The starting design was a 63-residue minibinder, largely helical, and the prediction could not place it with any confidence against its target, ribosome-binding factor A from Aeromonadales. All structures and binding effects described here were computed, and none was measured at the bench.

Target sequence: MPKSFGRNERVASAILREAADVLHHSVKDPRVKSATVTEVSVNSDLRDARIFVSFLTNDEQAVKEAMEGLNKAKGFIRSELASRLKLRYMPEIHFIFDSLLSESMKLDALIAKGLGPKE

Starting binder sequence: MKSEEEEKEEIKEMILKIFRKALERGASRRRLERLIRLFRYKVRWLDREFVEELYRLMRELRQ

Backbone model:
């Protein structure tokens, strides 16, 4: 009855660590360097990795351009990850904008507003 | 004219929006379960039926 992380979760954790470093140190596009990797999920068949990213800016255009930069650099980033992780097969990577932080802040604001004047 | 009931409905609608967006973007089952726990922590008055609806949505989009 072993209770351990699955192989896809271990690969996701490894990608999380290495992708953060690759985006910060190996990619020269300043739009991409500002990305924060918030979560990685890997399919159970280990073929696809979803890399969730967020940015400090709330500007929709800036986010759109950053995501375009990430997608342009996808091949380079995948190659860097493959080199670092030494997996038998490197999953195809997919960058996904993680709006969860900004939506969570909107929820916090709604909760705070709902706790306003007691009348 | 915002009553307490209207404010609660706004909060539920925002929770649904956040949850549906995560589902549409392929969030893992583990991430979705963490989101539900976070919602229950932030919004203590969430009724069981609403929480069960979130689980139902997650189950329907088995990925």
């Amino acid at each position: 009855m072993p209770k351990s992380f699955g192989r896809n979760e271990r690969v996701a954790s490894a990608i999380l660590r290495e992708a953060a470093d690759v985006l910060h140190h190996s990619v020269k596009d300043p739009r991409v360097k500002s990305a924060t990797v918030t979560e990685v999920s890997v399919n159970s068949d280990l073929r696809d990795a979803r890399i969730f990213v967020s940015f400090l800016t709330n500007d929709e255009q800036a986010v759109k351009e950053a995501m375009e930069g990430l997608n342009k650099a996808k091949g380079f980033i995948r190659s860097e990850l493959a080199s670092r992780l030494k997996l038998r097969y490197m999953p195809e990577i997919h960058f996904i904008f993680d709006s969860l932080l900004s939506e969570s802040m909107k929820l916090d604001a709604l909760i705070a507003k709902g706790l306003g004047p007691k009348e | 004219m915002k009553s307490e009931e209207e404010e609660k409905e706004e909060i539920k609608e925002m929770i649904l929006k956040i949850f549906r967006k995560a589902l549409e973007r392929g969030a893992s089952r583990r991430r979705l379960e963490r989101l539900i726990r976070l919602f229950r922590y932030k919004v203590r008055w969430l009724d069981r039926e609403f929480v069960e609806e979130l689980y139902r949505l997650m189950r329907e989009l088995r990925q």

Each variant was built on the incumbent, the best design up to that point, and compared with it. The first changed arginine 31 to lysine, in the binder's second helix, and ranked worse. The mutation kept the positive charge while giving up arginine's broad guanidinium group. Neither version had a dependable position on the target, so no contact explained the drop.

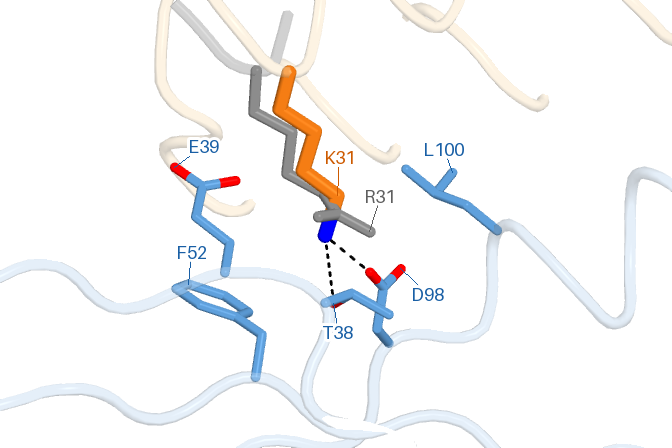
Arginine 31 to lysine, with the old side chain in gray, the new one in orange, and target residues including Glu39, Asp98 and Leu100 in blue. Dashes in these pictures mark polar contacts in a single prediction; a bond that most other predictions lack is treated as absent in the text.

Glutamate 7 to phenylalanine, methionine 14 to leucine and arginine 31 to tryptophan were together predicted to be harmful. Hydrophobic side chains replaced a charge on each helix, but the binder still found no settled site, and the blame could not be divided.

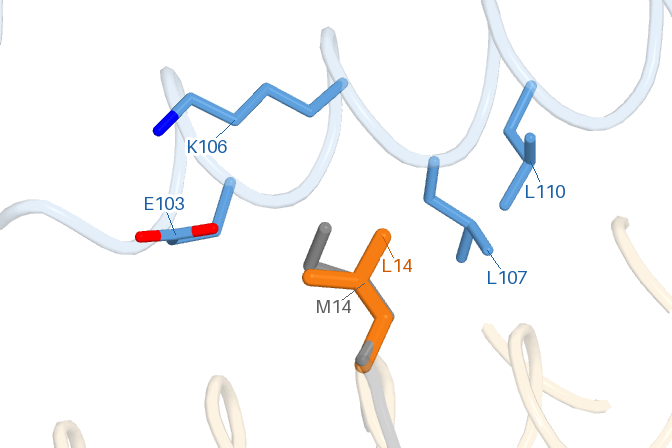
Methionine 14 to leucine, with target Lys106, Leu107 and Leu110.

Glutamate 7 to leucine, lysine 17 to glutamate and arginine 31 to tyrosine left the ranking about level. Contacts did emerge. Leu7 lay against target Gly114, while Tyr31 rested on target Glu39, Asp98 and Leu100 and hydrogen-bonded to Asp98. Glu17 had no lasting partner. These contacts brought no overall gain, and the starting design remained the incumbent.

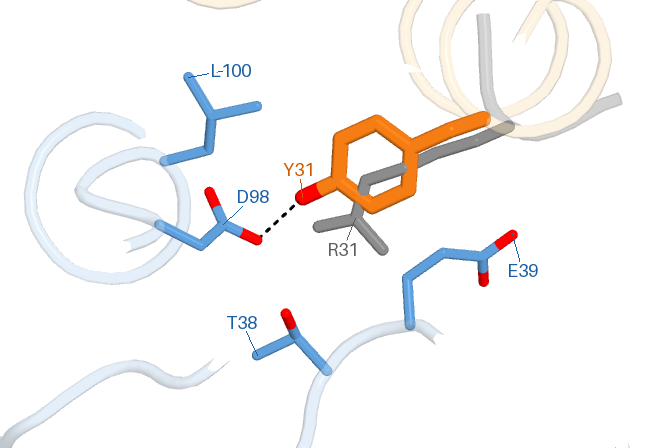
Arginine 31 to tyrosine, with target Glu39, Asp98 and Leu100.

Computed binding went down with glutamate 7 to lysine, isoleucine 18 to glutamate and arginine 25 to tryptophan, all in the first helix. Putting a charge in place of isoleucine can spoil a hydrophobic helix face, but with the placement still uncertain, that explanation was only a guess.

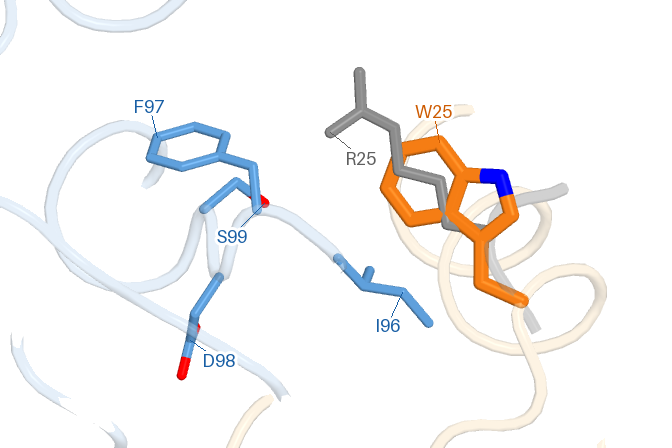
Arginine 25 to tryptophan, with target Ile96, Phe97, Asp98 and Ser99.

Methionine 14 to alanine, on its own, was predicted to be harmless. Trimming this first-helix side chain to a methyl group left the docking as uncertain as before, and the mutation was not kept.

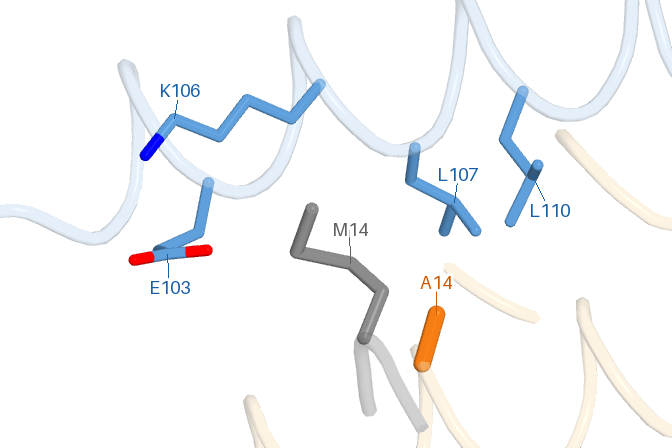
Methionine 14 to alanine, with target Glu103, Lys106, Leu107 and Leu110.

Glutamate 7 to methionine also ranked about the same. A flexible, nonpolar side chain in place of the acid was not enough to give the binder a definite site.

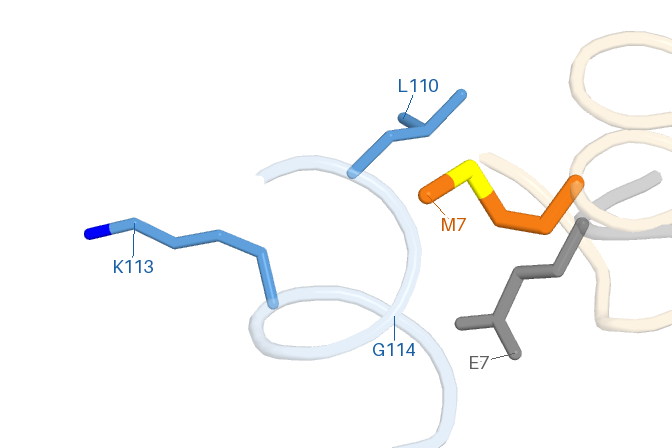
Glutamate 7 to methionine, with target Leu110, Lys113 and Gly114.

Alanine 27 to arginine, in the loop between the helices, was expected to enhance affinity greatly. Where the alanine design had no reliable placement, Arg27 formed salt bridges with target Glu39 and Asp98 and lay against Glu39 and Phe52. Arginine suits such a site, since its charged tip can engage neighboring acids while its long stem covers an aromatic ring. This probably gave the binder an anchor, and the variant became the incumbent.

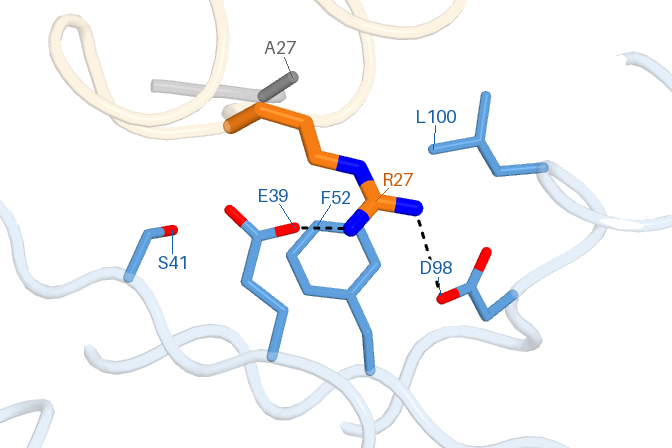
Alanine 27 to arginine, with target Glu39, Phe52 and Asp98.

Next came glutamate 7 to tryptophan, which ranked better. Glu7 had reached only target Gly114, whereas Trp7 spread across Leu110, Lys113, Gly114 and Leu115. Glycine leaves an open patch on a helix, and a broad ring plausibly covered it well once the binder was anchored. Elsewhere, binder Glu4 met target Leu115, the Gly26 backbone hydrogen-bonded to target Arg50, and binder Lys42 to target Ser104. Trp7 was carried forward.

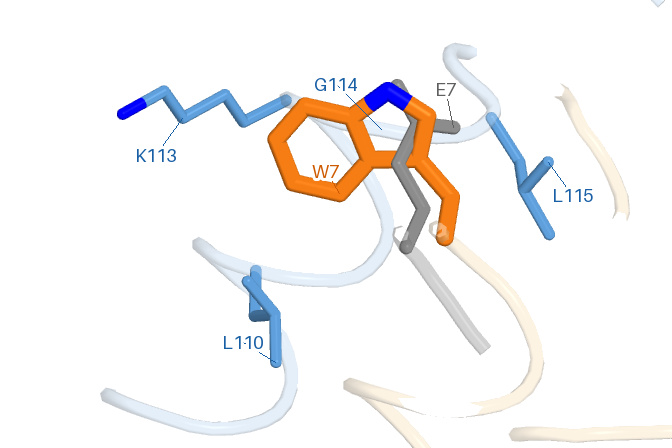
Glutamate 7 to tryptophan, with target Leu110, Lys113, Gly114 and Leu115.

Arginine 25 to isoleucine, at the end of the first helix, was expected to hurt. Isoleucine preserved the contact with target Phe52 and Ile96 but could not make arginine's hydrogen bond to the target Phe97 backbone. The adjacent binder Gly26 also lost its backbone bond to target Ser41. A side chain branched close to the backbone may have disturbed the way the loop sat on the target's strands.

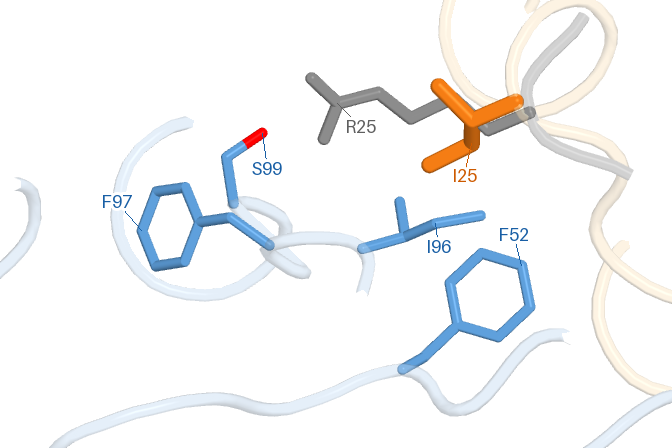
Arginine 25 to isoleucine, with target Phe52, Ile96 and Phe97.

With serine 28 to lysine, computed binding fell sharply. Ser28, in the loop, had hydrogen-bonded to target Glu39 through both its backbone and its side chain, and with lysine the whole binder lost its well-defined placement. A positive charge beside an acid might look attractive, but the site apparently depended on a short hydroxyl side chain at close range.

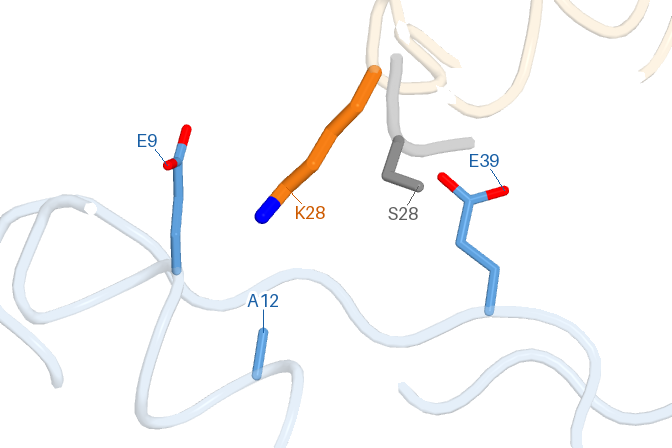
Serine 28 to lysine, with target Glu9, Ala12 and Glu39.

Lysine 2 to glutamine, near the binder's N-terminus, was predicted to be neutral. Lys2 had no regular partner, and Gln2 only grazed target Lys113. Binder Trp7 exchanged its packing against target Leu110 and Lys113 for contact with Ile111 and a hydrogen bond to the Leu110 backbone, while binder Glu4 left target Leu115. These shifts seemed to cancel, and the incumbent stayed.

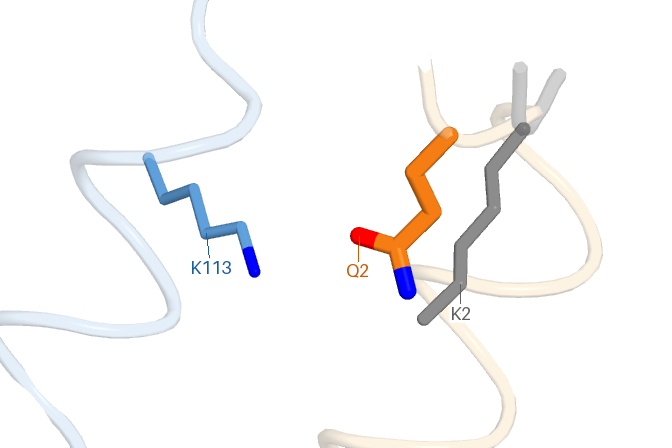
Lysine 2 to glutamine, with target Lys113.

Alanine 22 to asparagine, valine 43 to alanine and aspartate 47 to glutamate were jointly predicted to be helpful. Asn22, in the first helix, brushed target Leu100 and Glu103, where alanine had made no consistent contact. Beyond the second helix, Ala43 gave up valine's contact with target Ile111, and position 47 stayed clear of the target. Binder Trp7 also lost target Leu115, and Gly26 its bond to target Arg50. The contacts did not explain the gain, and no single mutation could claim it. All three entered the incumbent.

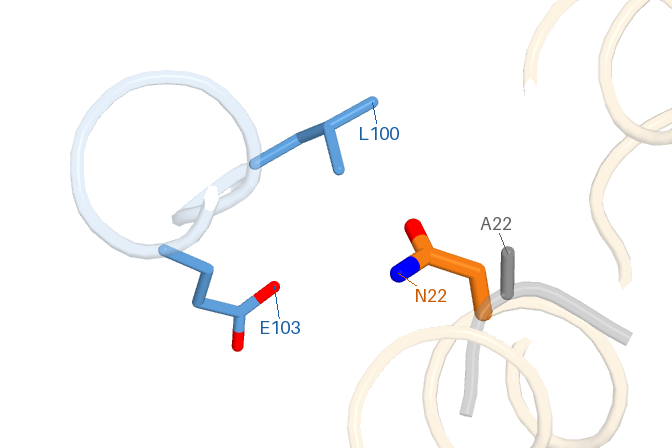
Alanine 22 to asparagine, with target Leu100 and Glu103.

Arginine 25 to glutamine, glycine 26 to serine and lysine 42 to asparagine ranked far worse. Gln25 kept target Phe52 but lost Ile96 and the bond to Phe97. Ser26 merely skimmed target Ser41 and Arg50, without glycine's backbone bond to Ser41. In the second helix, the short, neutral Asn42 lost lysine's hydrogen bond to target Ser104 and salt bridge to Asp108, retaining only faint contacts. Any of these losses could have contributed.

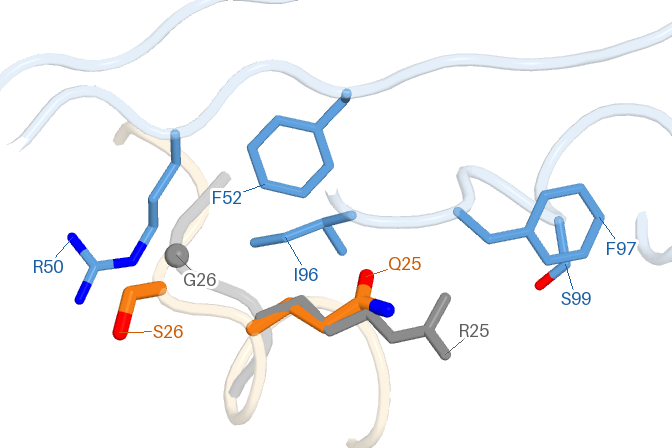
Arginine 25 to glutamine and glycine 26 to serine, with target Arg50, Phe52, Ile96 and Phe97.

Tryptophan 7 to glycine was expected to reduce affinity. The ring had covered target Leu110, Lys113 and Gly114, and glycine scarcely reached Gly114. New contacts, from binder Met14 to target Lys106 and from binder Arg30 to target Glu9, did not make up the difference. The lost surface was the likely cause, although glycine also tends to weaken a helix.

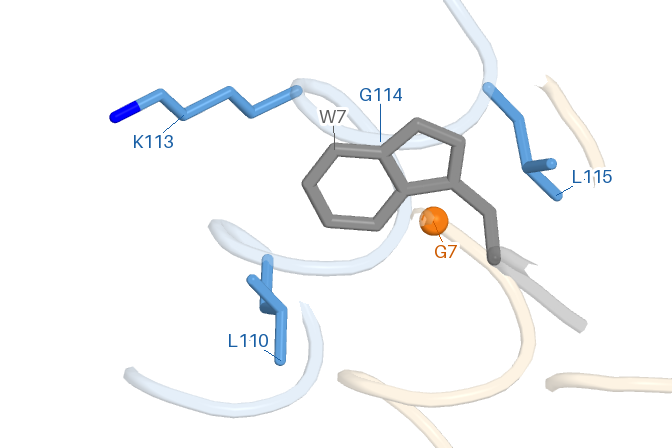
Tryptophan 7 to glycine, with target Leu110, Lys113, Gly114 and Leu115.

Glutamate 4 to lysine, lysine 8 to leucine and arginine 44 to glutamine left computed binding essentially unchanged. Positions 4 and 8, early in the first helix, leaned on target Leu115 before and after, and loop position 44 stayed out of the interface. This edge appeared to tolerate quite different chemistry, and the mutations were not retained.

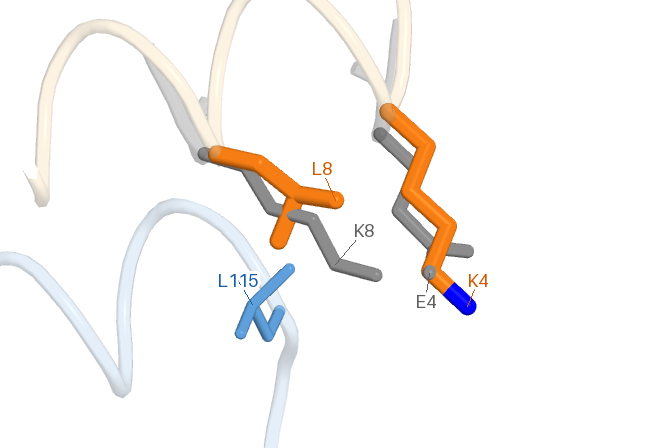
Lysine 8 to leucine and glutamate 4 to lysine, with target Leu115.

The combination of glutamate 4 to arginine, lysine 21 to arginine and arginine 31 to tyrosine was predicted to be harmful. Arg4 still met target Leu115, and Tyr31 still met target Glu39. In the first helix, Arg21 kept lysine's salt bridge to target Glu103 but lost the packing against it and the hydrogen bond to target Ser99. That made position 21 a reasonable suspect, though it was never tested alone.

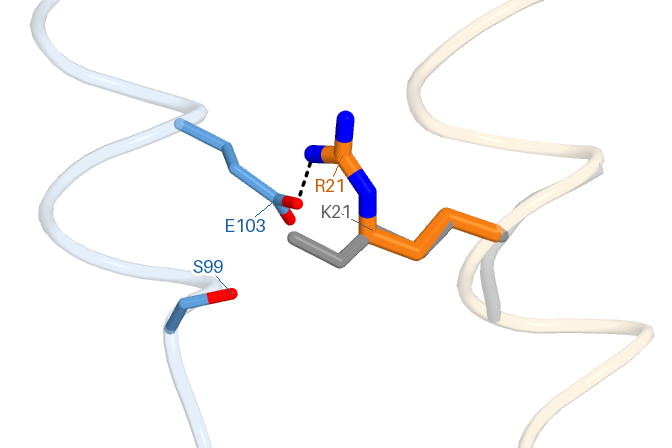
Lysine 21 to arginine, with target Ser99 and Glu103.

Methionine 14 to alanine, now made in a docked binder, again ranked about the same. Methionine had nestled against target Leu107 and Leu110, which alanine touched only lightly. A visible hydrophobic contact evidently need not contribute much. The incumbent kept Met14.

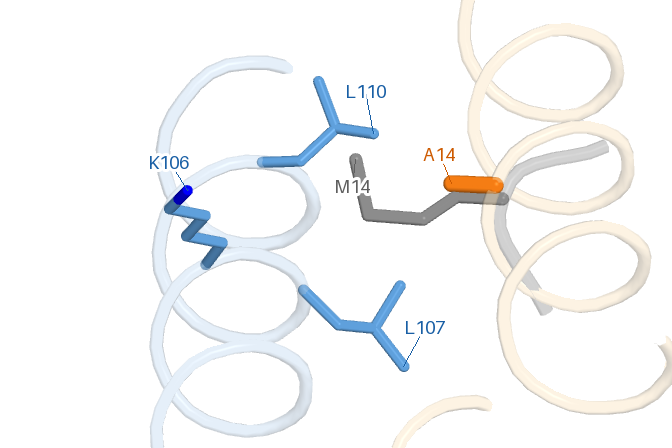
Methionine 14 to alanine, with target Lys106, Leu107 and Leu110.

Computed binding went up with isoleucine 11 to valine, arginine 25 to glutamate and leucine 38 to glutamate. Val11, in the first helix, held target Leu110 and Ile111 but released Leu115. Glu25 stayed against target Phe52 and Ile96, lost the bond to Phe97, and gained a backbone hydrogen bond to Arg50. In the second helix, Glu38 dropped leucine's glancing contact with target Ser104.

Binder Trp7 exchanged target Lys113 for Ile111 and a hydrogen bond to the Leu110 backbone, binder Met14 gained target Lys106, and binder Lys8 and Trp45 left target Leu115. The credit could not be apportioned, but the bond to Phe97 was clearly dispensable here. Unlike the isoleucine and glutamine variants at position 25, this one preserved the bond from binder Gly26 to target Ser41, suggesting that the loop's seating mattered more. All three mutations were kept.

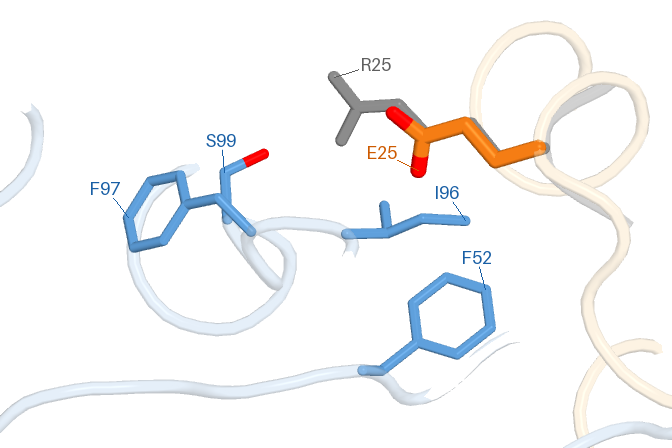
Arginine 25 to glutamate, with target Phe52, Ile96 and Phe97.

That variant was the best overall, ranking far above the start with a confidently predicted interface. It carried Trp7, Val11, Asn22, Glu25, Arg27, Glu38, Ala43 and Glu47.

Final binder sequence: MKSEEEWKEEVKEMILKIFRKNLEEGRSRRRLERLIREFRYKARWLEREFVEELYRLMRELRQ

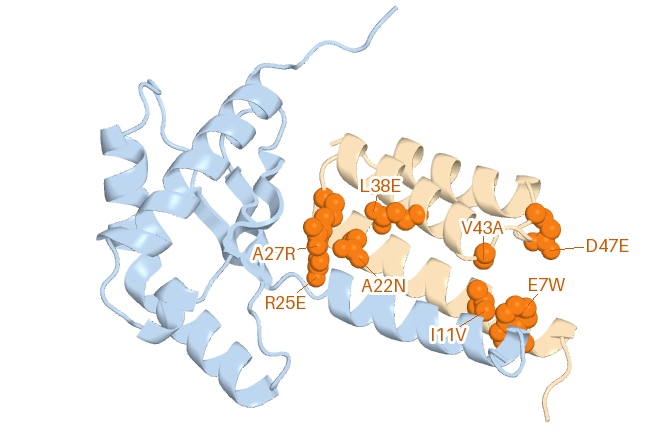
The final complex, with the target in pale blue, the binder in pale orange, and side chains that differ from the start as orange spheres.

Against this target, the predictions favor a polar loop anchored on the strands. Binder position 27 wants arginine, bridging target Glu39 and Asp98 beside Phe52, and position 28 wants a small hydrogen-bonding side chain, serine, at Glu39. Binder Gly26 should keep its backbone bond to target Ser41. Position 25 accommodates arginine or glutamate, whose unbranched stems can rest on target Phe52 and Ile96.

Along the target helix, the predictions favor a large aromatic at binder position 7, near target Leu110, Ile111 and Gly114. Hydrophobic binder residues at 11, 15, 18, 35 and 39 cover target Leu100, Leu107, Leu110 and Ile111, although their individual contributions were not isolated, and Met14 can shrink with little effect. Binder Lys21 at target Ser99, Arg30 at target Glu9, and Lys42 at target Ser104 and Asp108 supply the polar rim. The changes to avoid are lysine at 28, isoleucine at 25 and glycine at 7, and, less certainly, replacing Lys21, Gly26 or Lys42.